The target is a DUF1488 domain-containing protein from Variovorax.

Target sequence: MTNAINLKDSHLIEFSVYSGGQRIICFIRYEALKDHLGATSGSVVDVLEANRGCIDPVAIRVANRTPDGGHVIVETSDL

Starting antibody Fv, numbered sequentially along its heavy (HC) and light (LC) chains: VH: EVQLVESGGGLIQPGGSLRLSCAASGLIGDNYAMSWVRQAPGKGLEWVSVIITPDNARYADSVKGRFTISRDNSKNTLYLQMNSLRAEDTAVYYCARRLQFSASWGQGTLVTVSS VL: DIQMTQSPSSLSASVGDRVTITCQASQDIGDYLNWYQQKPGKAPKLLIYDASNLATGVPSRFSGSGSGTDFTFTISSLQPEDIATYYCQQFSPSRSTFGQGTRLEIK

Modelled complex:
Amino acid sequence: MTNAINLKDSHLIEFSVYSGGQRIICFIRYEALKDHLGATSGSVVDVLEANRGCIDPVAIRVANRTPDGGHVIVETSDL
Amino acid sequence: EVQLVESGGGLIQPGGSLRLSCAASGLIGDNYAMSWVRQAPGKGLEWVSVIITPDNARYADSVKGRFTISRDNSKNTLYLQMNSLRAEDTAVYYCARRLQFSASWGQGTLVTVSS
Amino acid sequence: DIQMTQSPSSLSASVGDRVTITCQASQDIGDYLNWYQQKPGKAPKLLIYDASNLATGVPSRFSGSGSGTDFTFTISSLQPEDIATYYCQQFSPSRSTFGQGTRLEIK
């Protein structure tokens, strides 16, 4: 798994998923992890890493509607 | 590829303010991180700031509290508001758009902070 | 903060030589490392992204390898137009650190 970057001041986590050998740069909001996956502000990175199995496919679906070369933003509503 | 053109550089005294602009020929919307990178004369590249979303901007420690990055997506323009300028802020300032597999850089605008 | 250390700081080589530049990260950065070429008076040009991928339009004599903390940039056969300063960069959209640069000259 690639290392996530915790953007505490912005309440975002940057992470990467891979599709067809291509790296897709993604962000997920703390809110999505807290509201849907039971995270606290102190556990958001652990919760993300534990739930990559369901988060990564969502990120890839969001990538399909993201402008070419742009980064993916996983919103609370995407979960 | 997007073409990026910086403007607003010049000579300013310490403590002064300048606003840099970066006009883009294409989209710089919320799915594209936009950044400022500077290079002091004869020195290496130094990352200054990035804006990822309207509410997510980050800054190098050396400029935090003094510089503000922003963008106007309707005008395809990135800004850097620089306050409380110091001699060590003297540099060529580049704006950049980084895609996953390419990067676009402007030609730079010179800021000289000198009394 | 992540520190990026390049070696050497400068080098001279002959046309046709194989040139190798290294970059070391202060912590594990996966493969999130880019290489740039900068000629005097010009903006940097991306050559390699994510450690080993050639950027669009970049000649195949340029290559990169490595992951984690140790990275290598190679020019397989040096050309006169390759005179420049080369920078490694730890990169993500949300944070970035450049190495101090390697000046490359032709003998």

All structures and effects on binding are computed estimates that have not been tested by experiment.

## Mutant 1: HC 101, LC 94

HC Phe101Met + LC Ser94Asp alters a CDR-H3 contact with target Gly69 and a CDR-L3 serine that lies against target Leu7 and hydrogen-bonds to Glu14. Incorporating the pair is predicted to reduce affinity. No reliable complex emerges, possibly because the aspartate repels Glu14.

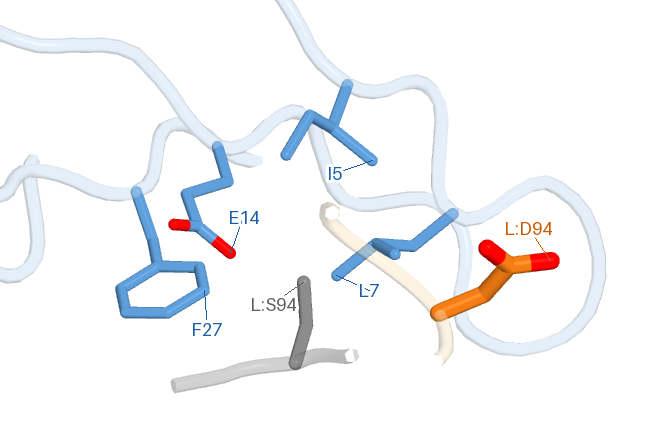
LC Ser94Asp overlaid on the earlier pose near target Leu7 and Glu14, with the old side chain gray, the new orange and target residues blue. In every panel, a dashed line is a polar contact in that particular model; the description keeps to bonds found in a majority of the models.

## Mutant 2: HC 101, LC 93

HC Phe101Gly + LC Pro93Tyr changes the same phenylalanine and a proline resting on target Ile25 and Phe27. These mutations make modelled binding far worse. The pose is uncertain, but losing both an aromatic ring and a loop-stiffening proline could be costly.

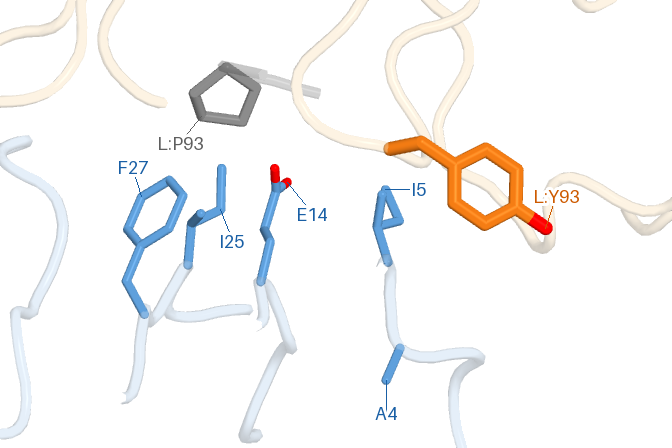
LC Pro93Tyr overlaid on the earlier pose near target Ile25 and Phe27.

## Mutant 3: HC 52, LC 28 and 94

HC Ile52Phe + LC Asp28Glu + LC Ser94Lys replaces, respectively, a contact with target Phe27, a residue without a steady partner, and the serine bonded to target Glu14. The binder plausibly binds far worse, according to the model, and cannot be placed reliably. Both charges have now accompanied losses at LC 94, so serine's small size may matter, though neither substitution is isolated.

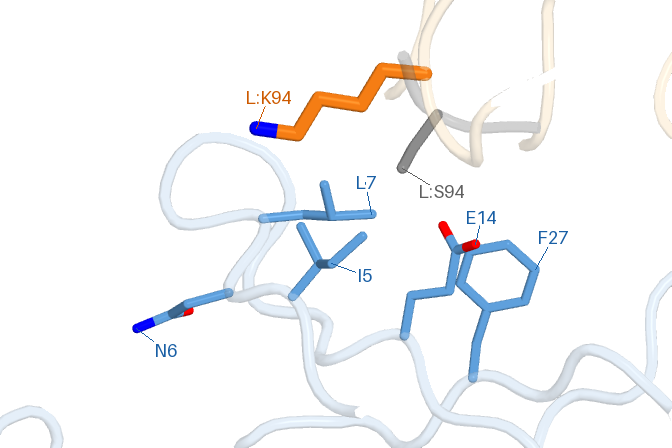
LC Ser94Lys near target Leu7 and Glu14.

## Mutant 4: HC 33, LC 32

In HC Ala33Leu + LC Tyr32Ala, the original alanine only grazes target His71, while the tyrosine hydrogen-bonds to target Ser16 and lies along Arg23. The mutant is predicted to outbind the starting design and becomes the current lead.

Leucine now sits against His71, and the new alanine scarcely reaches the target. HC Gln100 gains contact with target Ile24 and a bond to the Ile25 backbone, while HC Asn31 loses target Thr66 and Pro67. Adding bulk on one chain and removing it on the other may seat CDR-H3 better.

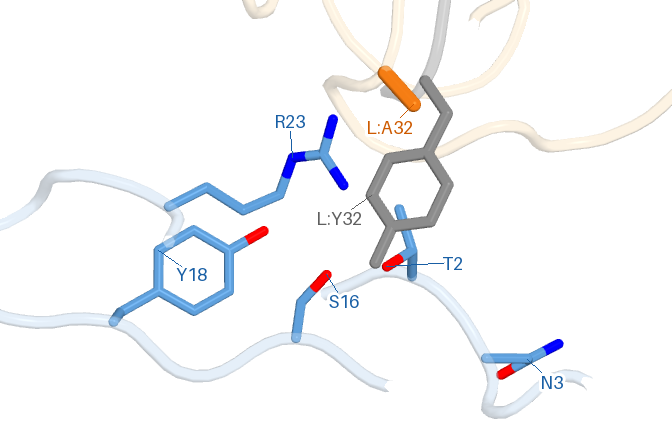
LC Tyr32Ala near target Ser16 and Arg23.

## Mutant 5: LC 32, 49 and 53

LC Ala32Tyr + LC Tyr49Asn + LC Asn53Ser restores the tyrosine at 32 and changes two neighbors of target Gln22: framework Tyr49, which hydrogen-bonds to it, and Asn53, which brushes it. The computed verdict is far worse. With no dependable pose, either renewed bulk or the loss of Tyr49 is a possible cause.

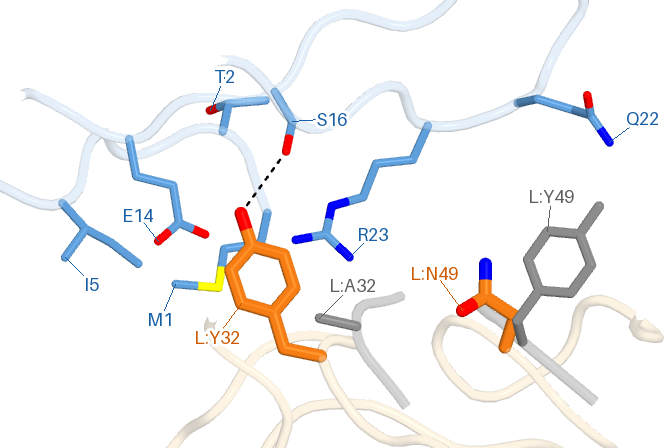
LC Ala32Tyr + LC Tyr49Asn near target Ser16, Gln22 and Arg23.

## Mutant 6: HC 30 and 99, LC 50

HC Asp30Asn + HC Leu99Ile + LC Asp50Pro changes an aspartate with no stable contact, a leucine skimming target Gly69 and His71, and a salt bridge to target Arg23. Incorporating them is expected to lower affinity. The new HC residues make only glancing contacts. Proline still meets Arg23 but cannot pair with its charge, a likely source of the loss.

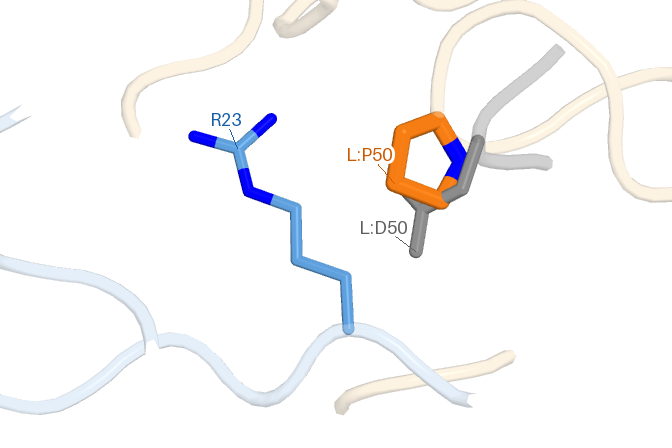
LC Asp50Pro beside target Arg23.

## Mutant 7: HC 53 and 100, LC 92

In HC Thr53Ile + HC Gln100Asn + LC Ser92Pro, the threonine lightly contacts target Leu12 and Ile73, the glutamine bridges target Ile25 and Gly69, and the serine bonds to target Glu14. Modelled binding is about the same, and the mutations are not kept. Isoleucine leans on Ile73, asparagine bonds to the backbone of Ile25, Gly69 and Gly70, and proline meets target Ile5. These gains may offset the lost Glu14 bond and reduced contact with Ile25.

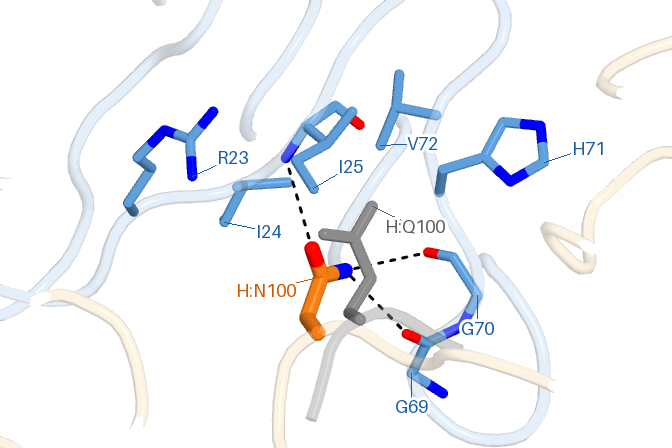
HC Gln100Asn among target Ile24, Ile25, Gly69 and Gly70.

## Mutant 8: HC 31, LC 32

HC Asn31Gly + LC Ala32Tyr removes a side chain bonded to the target His71 backbone and enlarges an alanine that grazes target Thr2 and Arg23. This binder is predicted to bind far worse, and its pose is unresolved. Both mutants restoring LC Tyr32 fare badly, suggesting that the current lead prefers a small residue there, although the flexible glycine could also contribute.

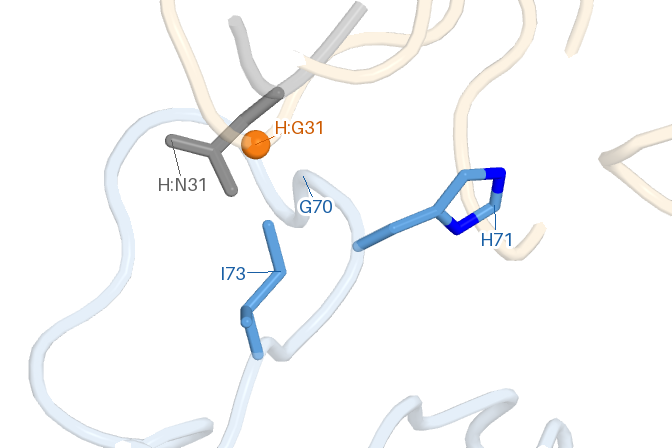
HC Asn31Gly near target Gly70 and His71.

## Mutant 9: HC 99, LC 49 and 53

HC Leu99Arg + LC Tyr49Glu + LC Asn53Thr puts charges in place of the leucine near target Gly69 and the tyrosine bonded to target Gln22, and alters the asparagine near Gln22. The mutant appears in the model to fall far short of the current lead. No trustworthy pose is available, but arginine may crowd the loop, and Tyr49 is again missing.

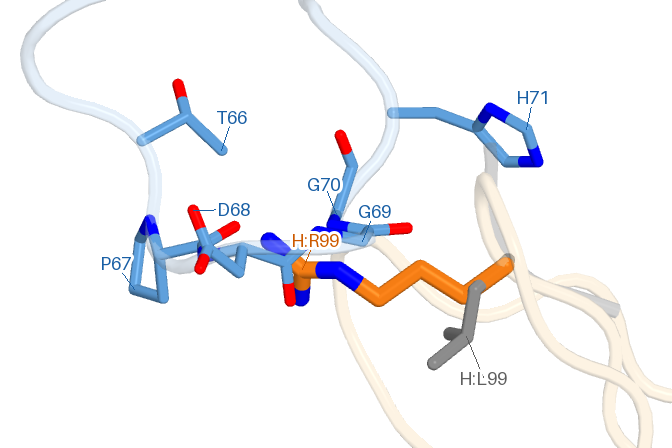
HC Leu99Arg overlaid on the earlier pose beside the target loop from Thr66 to His71.

## Mutant 10: HC 30, 31 and 101

HC Asp30Phe + HC Asn31Met + HC Phe101Gln replaces an unengaged aspartate, the asparagine bonded to target His71, and a ring now lying against target Gln22. The predicted outcome is far worse. The complex is poorly defined, though methionine cannot reproduce asparagine's side-chain bond, and the ring is lost too.

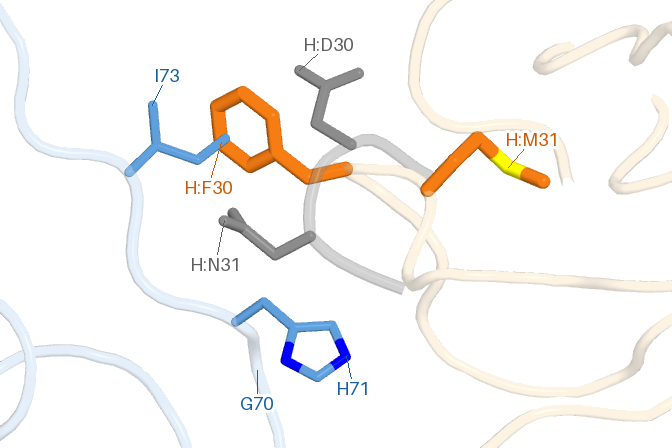
HC Asn31Met + HC Asp30Phe overlaid on the earlier pose near target His71 and Ile73.

## Mutant 11: LC 31

LC Asp31Arg reverses the charge of a residue that hydrogen-bonds to target Tyr18 and forms a salt bridge with Arg23. It leaves predicted affinity about unchanged and is not retained. Arginine finds no lasting partner, so the aspartate's contacts seem dispensable, perhaps because LC Asp50 also pairs with Arg23.

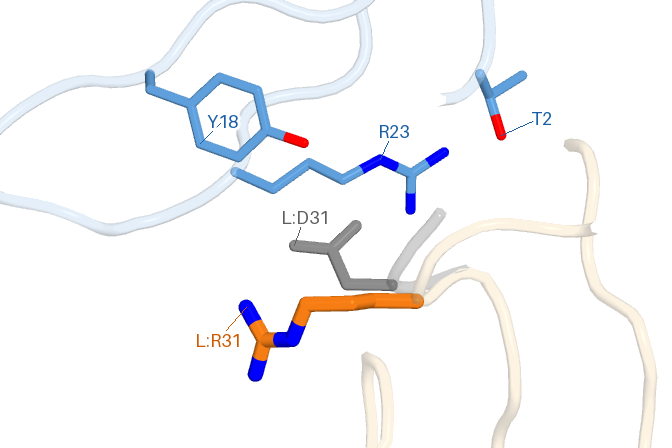
LC Asp31Arg near target Tyr18 and Arg23.

## Mutant 12: HC 101, LC 50

HC Phe101Tyr + LC Asp50Gly adds a hydroxyl to the ring against target Gln22 and removes the other aspartate paired with target Arg23. The pair worsens modelled binding. Tyrosine gains bonds to Gln22 and the Arg23 backbone, but glycine makes no steady contact. As in mutant 6, the missing salt bridge is the likely cost.

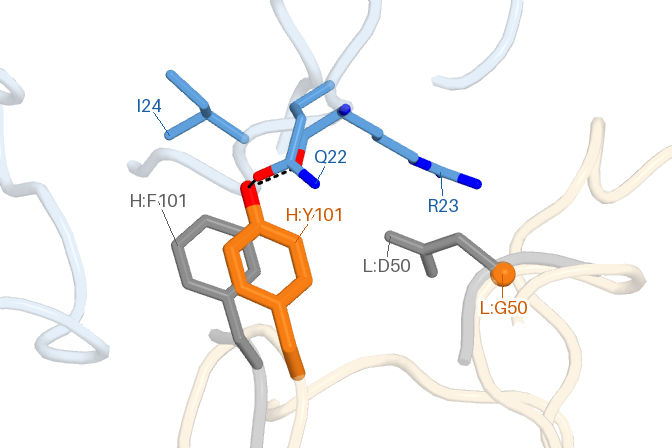
HC Phe101Tyr + LC Asp50Gly near target Gln22 and Arg23.

## Mutant 13: HC 56

HC Asn56Ala shortens a CDR-H2 residue resting on the target's helical Ser10. The binder is predicted to bind better and becomes the current lead. Alanine only skims target Ser10 and Leu12, while HC Asn31 and Ile52 gain backbone bonds to target His71 and HC Arg98 loses one. The smaller side chain may let the heavy chain settle more favorably.

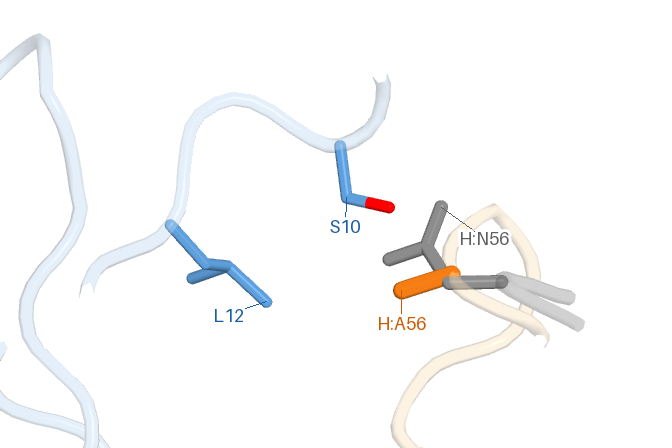
HC Asn56Ala beside target Ser10 and Leu12.

## Mutant 14: HC 32, 57 and 99

In HC Tyr32Met + HC Ala57Val + HC Leu99Ile, the tyrosine bonds to target Asp68 and covers Gly70, the alanine brushes target Ser10, and the leucine contacts target Gly69. The mutant is expected to underperform the current lead. Methionine meets both glycines but loses the Asp68 bond, valine remains peripheral, and isoleucine disengages. HC Gln100 also releases target Ile24 and Ile25, suggesting a displaced CDR-H3.

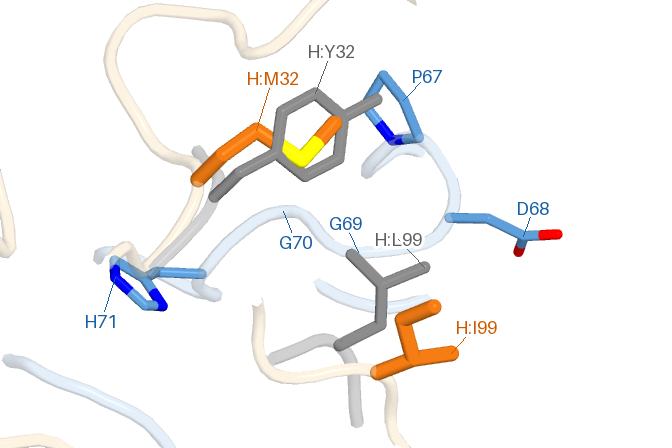
HC Tyr32Met + HC Leu99Ile near target Asp68, Gly69 and Gly70.

## Mutant 15: LC 30 and 91

LC Gly30Ser + LC Phe91Gln changes a glycine grazing target Met1 and Thr2 and a ring against target Ile25. The computed result is about level, so the current lead stays. Serine just reaches target Tyr18 and Arg23, and glutamine maintains the Ile25 contact, which apparently does not require an aromatic ring.

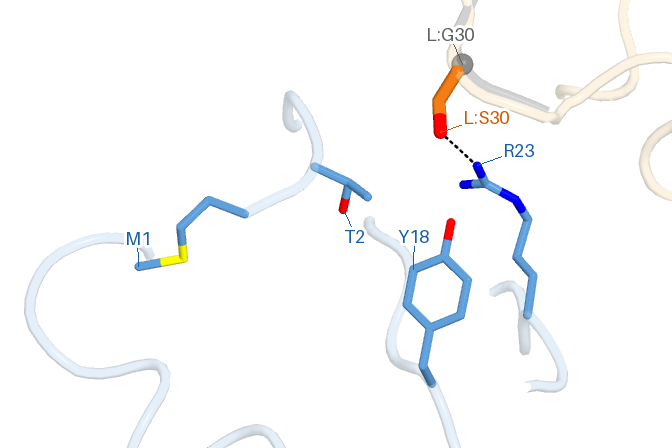
LC Gly30Ser near target Met1, Thr2, Tyr18 and Arg23.

## Mutant 16: HC 99, LC 28 and 92

HC Leu99Thr + LC Asp28Asn + LC Ser92Pro replaces the leucine on target Gly69, an aspartate without steady contacts, and the serine bonded to target Glu14. Incorporating all three is predicted to raise affinity, and they are kept.

Threonine retains Gly69, and asparagine remains unengaged. As in mutant 7, proline meets target Ile5 and LC Phe91 gains a backbone bond to target Arg23, suggesting a reshaped CDR-L3. HC Leu33 reaches target Phe27 as LC Pro93 leaves it, and LC Asp31 loses its salt bridge. Since mutant 7 also carries the proline without a net gain, no single mutation can take the credit.

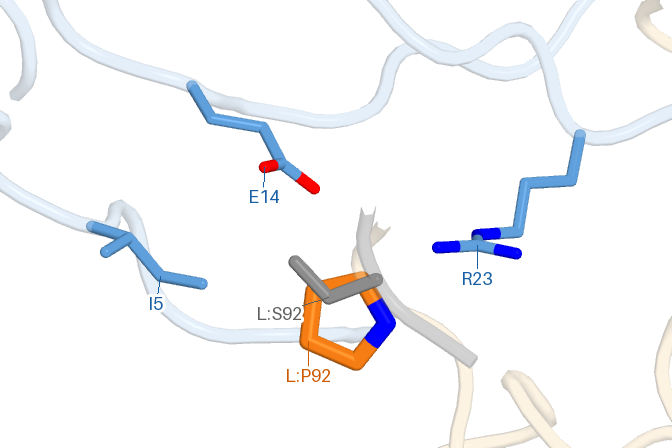
LC Ser92Pro near target Ile5, Glu14 and Arg23.

## The resulting design

Mutant 16 is the best design overall and is predicted to bind far better than the start. It carries HC Ala33Leu + HC Asn56Ala + HC Leu99Thr + LC Asp28Asn + LC Tyr32Ala + LC Ser92Pro.

Final sequence: VH: EVQLVESGGGLIQPGGSLRLSCAASGLIGDNYLMSWVRQAPGKGLEWVSVIITPDAARYADSVKGRFTISRDNSKNTLYLQMNSLRAEDTAVYYCARRTQFSASWGQGTLVTVSS VL: DIQMTQSPSSLSASVGDRVTITCQASQNIGDALNWYQQKPGKAPKLLIYDASNLATGVPSRFSGSGSGTDFTFTISSLQPEDIATYYCQQFPPSRSTFGQGTRLEIK

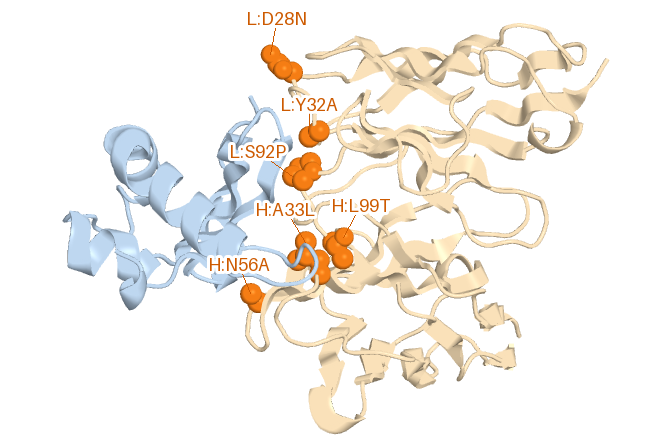
The final complex, with the target pale blue, the binder pale orange and side chains that differ from the start as orange spheres.

Along the target's Asp68–His71 loop, the predictions favor hydrogen-bonding side chains at HC Asn31, Tyr32 and Gln100, with the last also gripping target Ile24 and Ile25. Compact threonine suits HC 99, and an aromatic ring at HC 101 covers target Gln22 and Gly69. The target's strand residues Ile5, Ile25 and Phe27 are best met by nonpolar groups at LC 92, LC 93, HC 33 and HC 52. Target Arg23 appears to want an acid at LC 50 more than at LC 31, and target Glu14 a small hydroxyl at LC 94.

The predictions also favor small side chains at HC 56 and, with HC Leu33 present, at LC 32. They argue against charges at LC 94, isoleucine or arginine at HC 99, and losing HC Asn31, HC Phe101, LC Tyr49 or LC Asp50, although each of these cautions rests on mutations made in combination.